Student: The target is an alpha/beta-type small, acid-soluble spore protein from Bacillota: MSKSSKKAKPPSARDLMKMEIAAELGLAEKVKELGWAGLSAQEAGIIGGKMSQRLRQQGRANSNTRKQG

The starting binder is a nanobody, numbered sequentially along its chain: QVQLVESGGGLVQAGDSLRLSCAASGRLSLVVELGWFRQAPGKERERVASINLFFGNTDYADSVKGRFTISRDNAKRTLYLQMNTLKPEDTAVYYCAATGFSGRYYWGQGTQVTVSS

Computed backbone of the complex, before any changes:
Amino acid sequence: MSKSSKKAKPPSARDLMKMEIAAELGLAEKVKELGWAGLSAQEAGIIGGKMSQRLRQQGRANSNTRKQG
Amino acid sequence: QVQLVESGGGLVQAGDSLRLSCAASGRLSLVVELGWFRQAPGKERERVASINLFFGNTDYADSVKGRFTISRDNAKRTLYLQMNTLKPEDTAVYYCAATGFSGRYYWGQGTQVTVSS
Repeated sequence: MSKSSKKAKPPSARDLMKMEIAAELGLAEKVKELGWAGLSAQEAGIIGGKMSQRLRQQGRANSNTRKQG
Repeated sequence: QVQLVESGGGLVQAGDSLRLSCAASGRLSLVVELGWFRQAPGKERERVASINLFFGNTDYADSVKGRFTISRDNAKRTLYLQMNTLKPEDTAVYYCAATGFSGRYYWGQGTQVTVSS
């Protein structure tokens, strides 16, 4: 019932994060049209930095969860 | 506020080819993935093919691999499904679908594909 697969396979968690960050920065249409390689070095760097920040926050939360285990 | 309009369906014989088109309009900035689904009478709607708009990767149902090809023309905001070597079991209403970050689906009205033996 709730397992009805009306939707394509979800992107990986990392891919979802990258797409969300690009959309938050207003770069979604640029990526869709030109590809990730069409971004400037500055744009790519900002995305990479925000991904690293989120992964560190996620790692801290996961570490605490495992520690409380 | 995404509108999808399918075209290109029809009646064909087994072994024939057919190309479906889907014109997309509206707030496409919200869309992550486009795809084709189909629903035969009395069956649940099933995914046929999809394409991620950020990464370009595609995915296909096992039943259509090697016979169907999804593609898009981003400039024309058009999604295609090339269907080769059609079989009677491919008979269905074919729907263009879009999904965004929220997981909400937007659907077209469908186009009938009928494959006679």

How does it sit?

Tutor: Mostly against the target's helices. In the binder's CDR2, F54 lies against target M19, A28, V31, K32 and W36, with a backbone hydrogen bond to W36, while F55 covers target D15, K18, M19 and W36. CDR3's F101 meets target L16, M19, E20 and A23. Binder L28 and V31 make backbone hydrogen bonds to target K32. All structures and effects here come from computation, not experiment.

Student: How do F to Y at position 101 and Y to V at 105 affect recognition?

Tutor: Predicted recognition suffers badly, with no reliable pose. The added hydroxyl may suit target L16 and M19 poorly, but either mutation could be responsible.

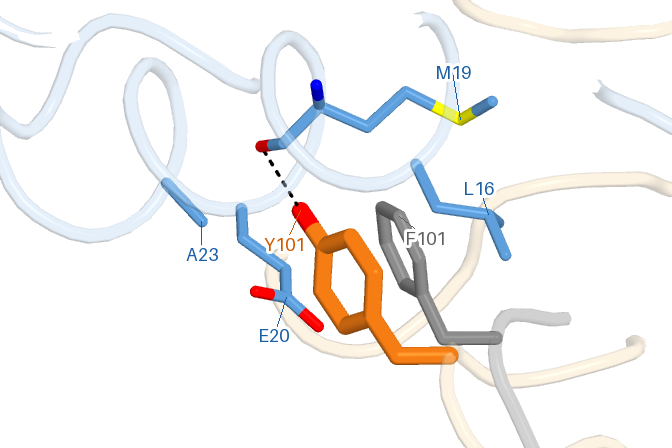
F to Y at 101 near target L16, M19, E20 and A23, with old side chains gray, new ones orange and target residues blue. Only one of the repeated predictions is pictured each time, with dashes for its possible hydrogen bonds; a bond that most other predictions lack is treated as absent in the text.

Student: Do L to T at 28, N to H at 52, N to S at 57 and G to T at 100 leave affinity intact?

Tutor: No, predicted affinity drops sharply and placement becomes uncertain. Of these, only binder L28 starts with a firm contact, through backbone, so contacts explain little.

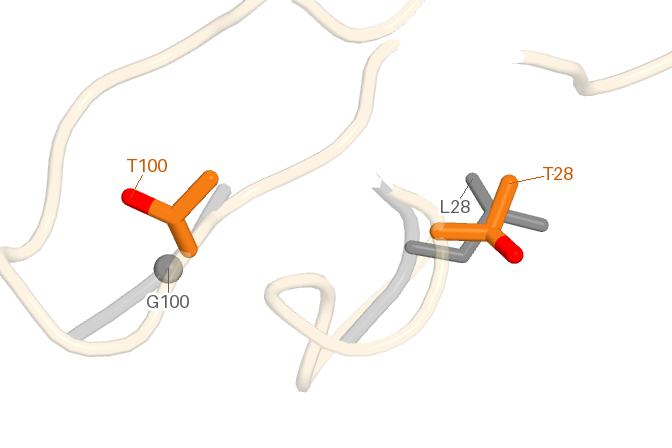
L to T at 28 and G to T at 100, overlaid on the earlier pose, with no target residue nearby.

Student: Judge N to W at 52, F to W at 54 and F to N at 55: does binding drop?

Tutor: Yes, predicted binding plunges, without a dependable pose. The tryptophans may crowd target M19, while asparagine offers little nonpolar surface to target W36.

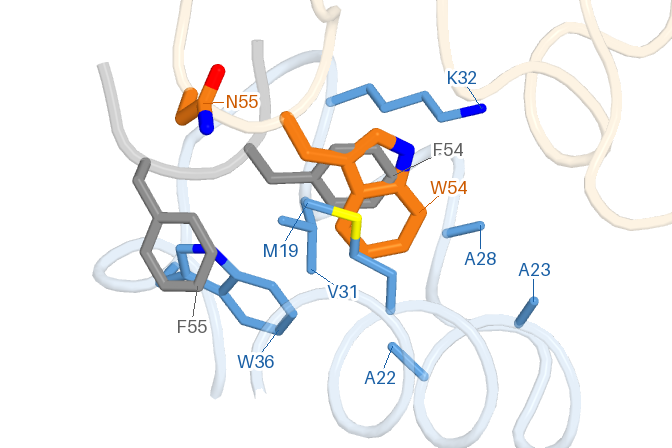
F to W at 54 and F to N at 55, with target M19, V31, K32 and W36.

Student: What happens to recognition with L to D at 28, S to R at 50, L to P at 53 and F to Y at 54?

Tutor: Modelled recognition suffers greatly, and no clear pose emerges. Proline replaces a leucine resting on target K32 and could distort the neighbouring aromatic pair.

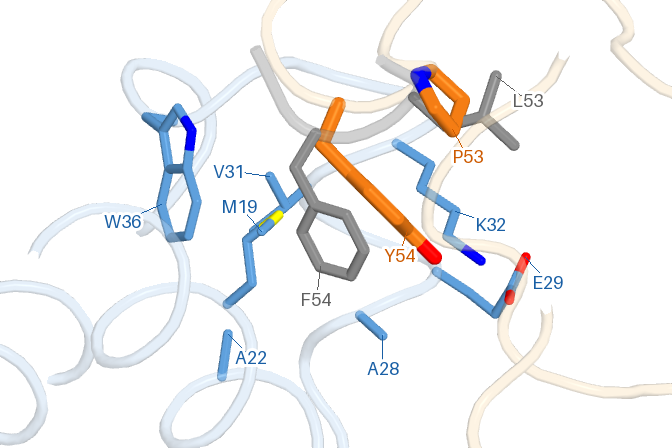
F to Y at 54 and L to P at 53, overlaid on the earlier pose near target M19, K32 and W36.

Student: Does affinity survive S to G at 29, S to N at 50, N to F at 52 and F to I at 54?

Tutor: No, computed affinity falls steeply, leaving the pose unresolved. Isoleucine is hydrophobic, but may not fill the space F54's flat ring occupies beside target W36.

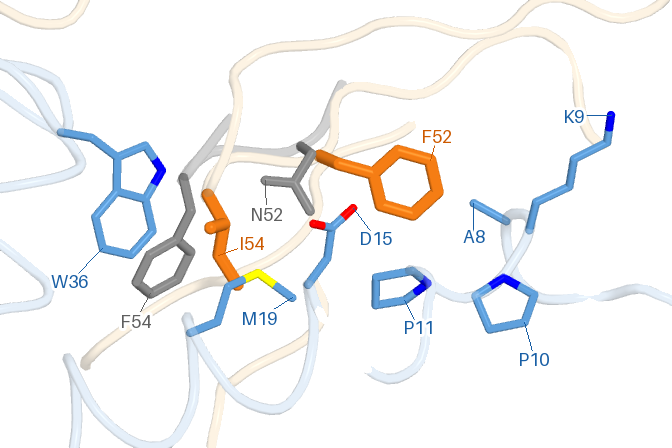
F to I at 54 and N to F at 52, overlaid on the earlier pose with target P11, M19 and W36.

Student: Does binding drop with S to R at 29, N to L at 52 and F to G at 54?

Tutor: Yes, predicted binding drops heavily, with no convincing placement. Glycine removes the binder's most widely connected side chain, a plausible cause.

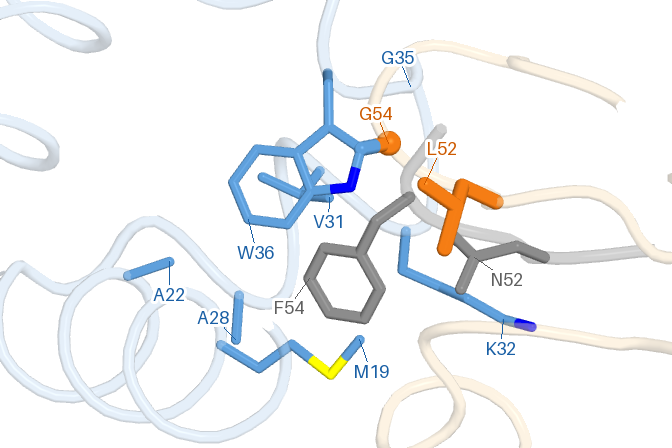
F to G at 54 and N to L at 52, with target M19, V31, K32 and W36.

Student: How is recognition with L to G at 53, F to Y at 55, D to Y at 59 and Y to G at 105?

Tutor: Predicted recognition is much poorer and the pose doubtful. Glycine at 53 gives up the packing against target K32 and may loosen CDR2.

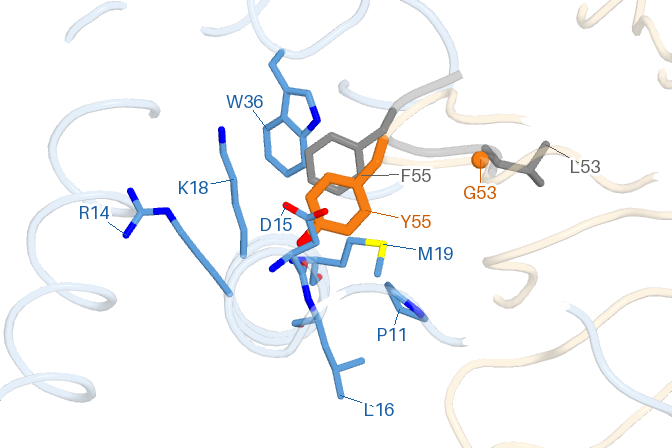
F to Y at 55 and L to G at 53, overlaid on the earlier pose near target D15, M19 and W36.

Student: Is affinity intact after F to D at 55, F to L at 101 and Y to E at 105?

Tutor: No, expected affinity falls far, with no trustworthy pose. Aspartate replaces a ring beside target D15, so charge repulsion may compound lost packing.

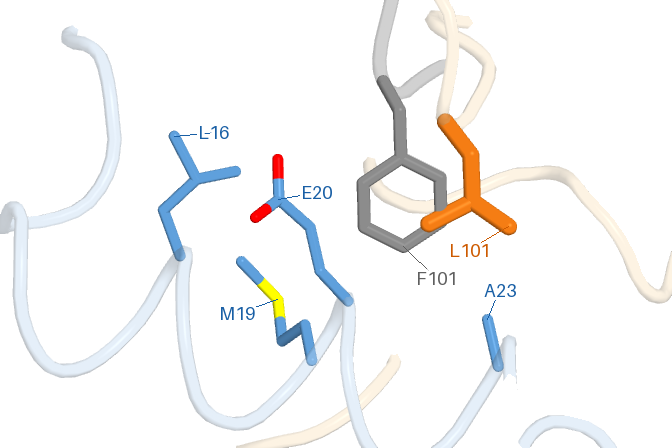
F to L at 101, overlaid on the earlier pose near target L16, M19, E20 and A23.

Student: Judge S to N at 29, E to D at 33 and D to P at 59: does binding drop?

Tutor: Yes, predicted binding drops and the pose is uncertain. These binder positions start with little or no target contact, so the cause is unclear.

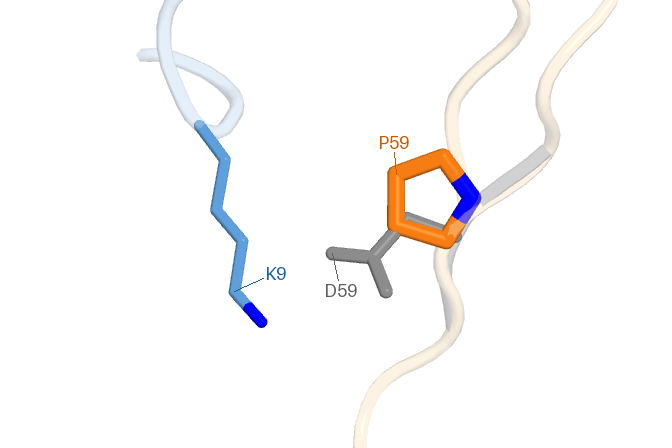
D to P at 59, overlaid on the earlier pose near target K9.

Student: How do L to T at 28 and F to Y at 55 affect recognition?

Tutor: Predicted recognition improves, and this replaces the starting design as the running best. Binder T28 keeps the backbone bond to target K32. Y55 loses target K18 but still covers D15, M19 and W36, and now hydrogen-bonds to D15. A hydroxyl suits that carboxylate, though neither mutation is tested alone.

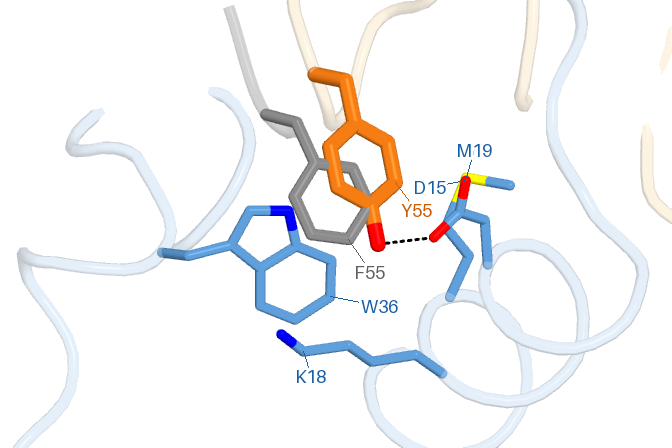
F to Y at 55, with target D15, K18, M19 and W36.

Student: Do L to P at 53, F to Y at 54, Y to I at 55 and N to K at 57 preserve affinity?

Tutor: No, modelled affinity drops far below the running best, without a reliable pose. Isoleucine cannot make tyrosine's bond to target D15, and proline may again strain CDR2.

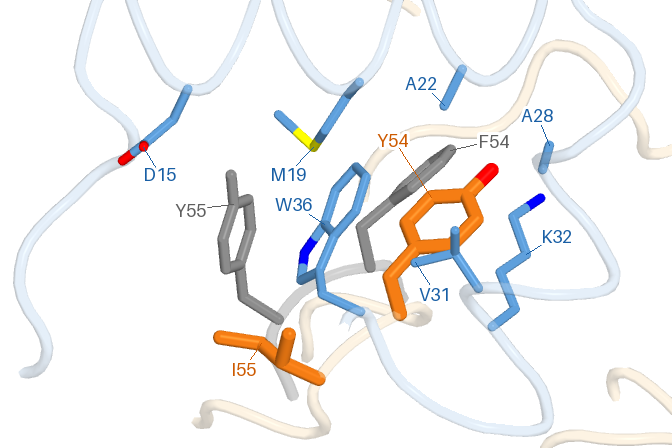
F to Y at 54 and Y to I at 55, overlaid on the earlier pose near target D15, M19 and W36.

Student: Does binding drop with S to I at 29, N to S at 52, Y to R at 55 and F to V at 101?

Tutor: Yes, predicted binding falls sharply and placement is unclear. Arginine could pair with target D15 but sacrifices the ring, and valine may be too short to cover target M19.

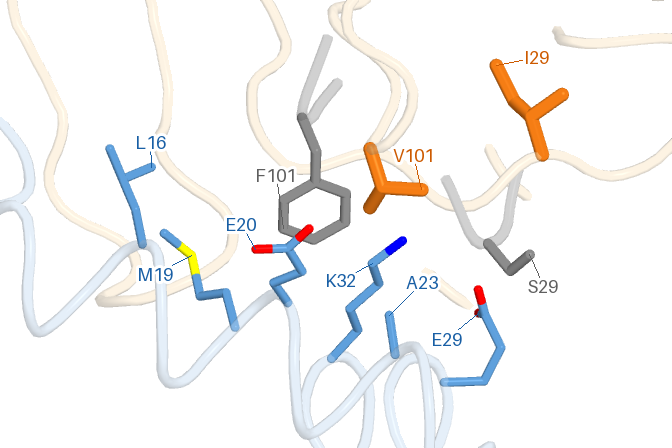
F to V at 101 and S to I at 29, overlaid on the earlier pose with target M19, E20 and K32.

Student: What do V to Y at 32, D to A at 59 and F to L at 101 do to recognition?

Tutor: Computed recognition improves, giving a new running best. Binder Y32 keeps valine's contact with target M19 and also reaches P11; aromatic rings pack well on proline, which may explain the gain. Binder A59 still touches target A8, and L101 retains target M19 and E20 while losing A23.

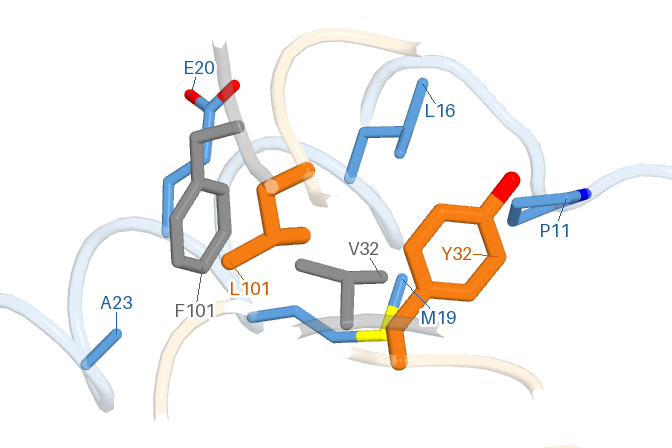
F to L at 101 and V to Y at 32, with target P11, M19, E20 and A23.

Student: Is affinity intact with F to Y at 54, Y to T at 55 and L to I at 101?

Tutor: No, predicted affinity drops. Binder Y54 loses target A28 and the backbone bond to W36, and T55 has no lasting contact. Binder I101 picks up target L16 and binder N74 meets target E33, apparently too little compensation.

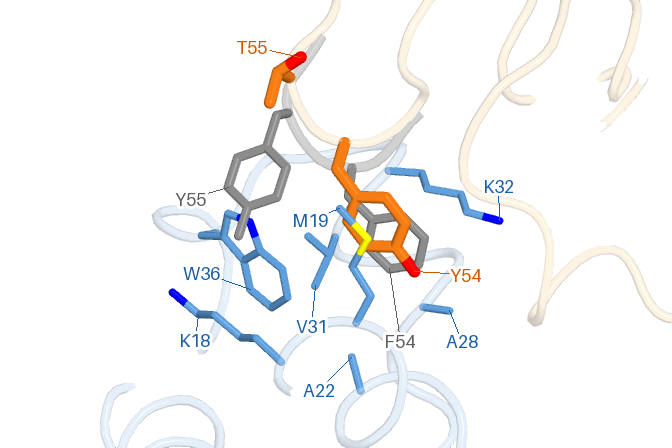
F to Y at 54 and Y to T at 55, with target M19, A28 and W36.

Student: Judge Y to N at 32 and F to D at 54: does binding drop?

Tutor: Yes, predicted binding drops severely, with no settled pose. Both rings touching target M19 become small polar groups, and burying aspartate there is probably costly.

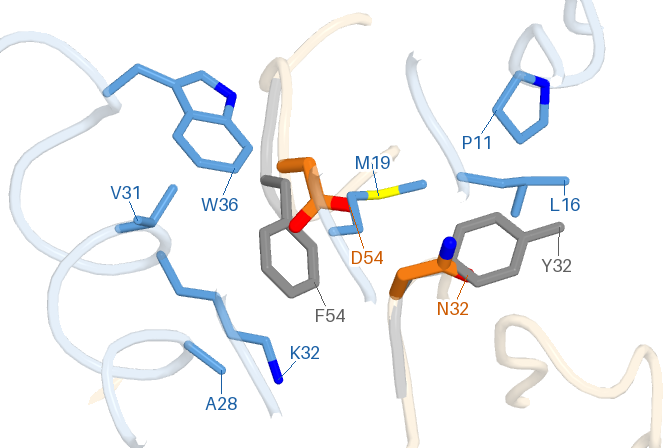
F to D at 54 and Y to N at 32, overlaid on the earlier pose near target P11, M19 and W36.

Student: How does recognition respond to L to M at 34, Y to F at 55, A to D at 59 and Y to E at 105?

Tutor: Predicted recognition improves, making this the running best. Binder F55 keeps the packing but loses the hydrogen bond to target D15, so that bond looks dispensable. Binder D59 still meets target A8, while positions 34 and 105 make no lasting contact. These contacts don't explain the gain.

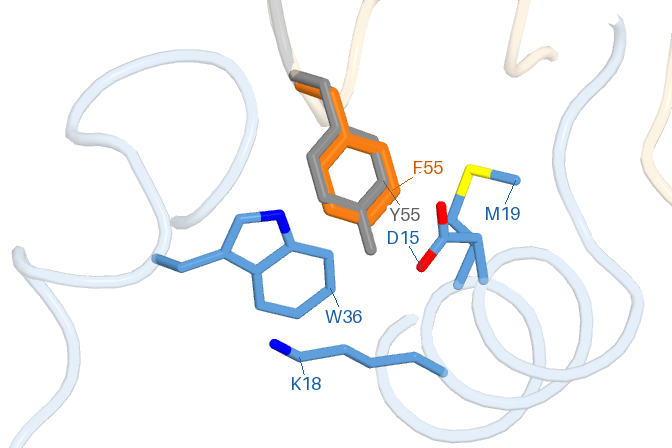
Y to F at 55, with target D15, K18, M19 and W36.

Student: Do Y to L at 32, F to L at 55 and D to I at 59 leave affinity intact?

Tutor: No, expected affinity falls steeply and the pose becomes unreliable. Leucines may not match the rings' broad coverage of target P11, M19 and W36.

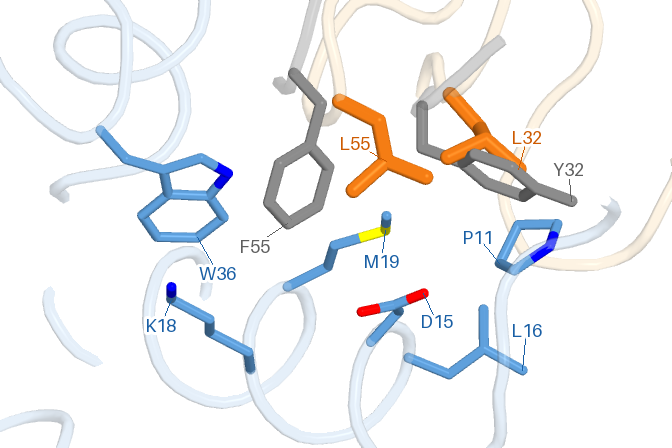
F to L at 55 and Y to L at 32, with target P11, D15, M19 and W36.

Student: Does binding drop with L to N at 30, N to H at 52, F to Y at 55 and N to S at 57?

Tutor: Yes, predicted binding drops greatly. Binder Y55 regains the bond to target D15 but loses M19, which binder H52 now contacts, and F54 loses its backbone bond to target W36. Histidine may be displacing the aromatic pair. Binder positions 30 and 57 remain peripheral.

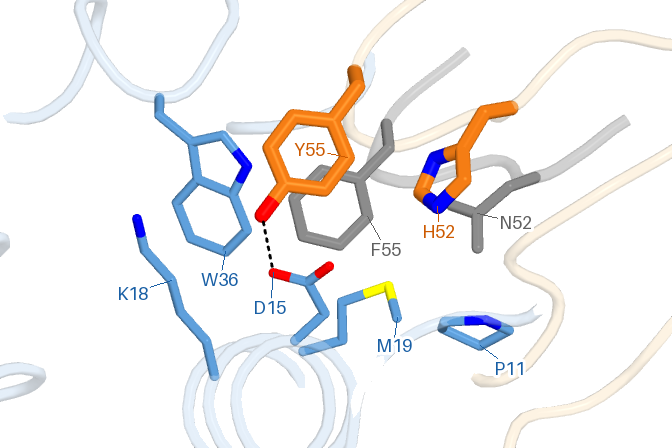
F to Y at 55 and N to H at 52, with target D15, M19 and W36.

Student: Which design comes out best overall?

Tutor: The one from the step that restores F55: QVQLVESGGGLVQAGDSLRLSCAASGRTSLVYEMGWFRQAPGKERERVASINLFFGNTDYADSVKGRFTISRDNAKRTLYLQMNTLKPEDTAVYYCAATGLSGREYWGQGTQVTVSS

It carries L to T at 28, V to Y at 32, L to M at 34, F to L at 101 and Y to E at 105. Its interface is confidently modelled, and predicted binding is far better than at the start.

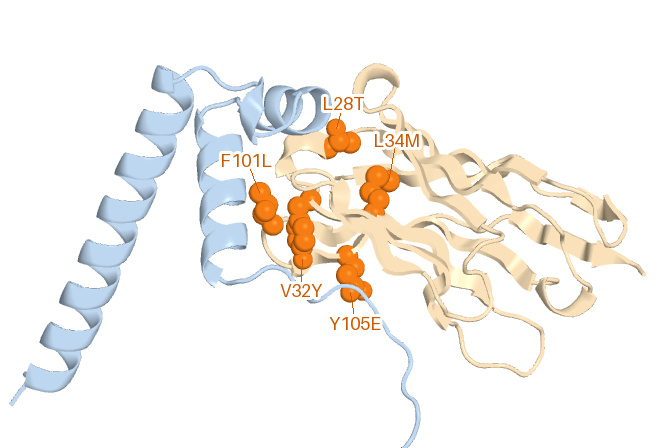
The final complex, with the target pale blue, the binder pale orange and side chains differing from the start as orange spheres.

Student: What does this target want from a binder?

Tutor: The predictions favor hydrophobic cover around target M19 and W36: binder F54, phenylalanine or tyrosine at 55, tyrosine at 32 reaching target P11, and leucine or phenylalanine at 101. They also favor holding target K32, through backbone bonds from binder T28 and V31, packing from L53, and bonds to its backbone from framework R72 and N74.

Avoid replacing F54, removing the ring at 55, putting proline or glycine at 53, or enlarging binder N52. Every variant doing so fares worse in the predictions, though each carries other mutations, so individual blame remains an inference.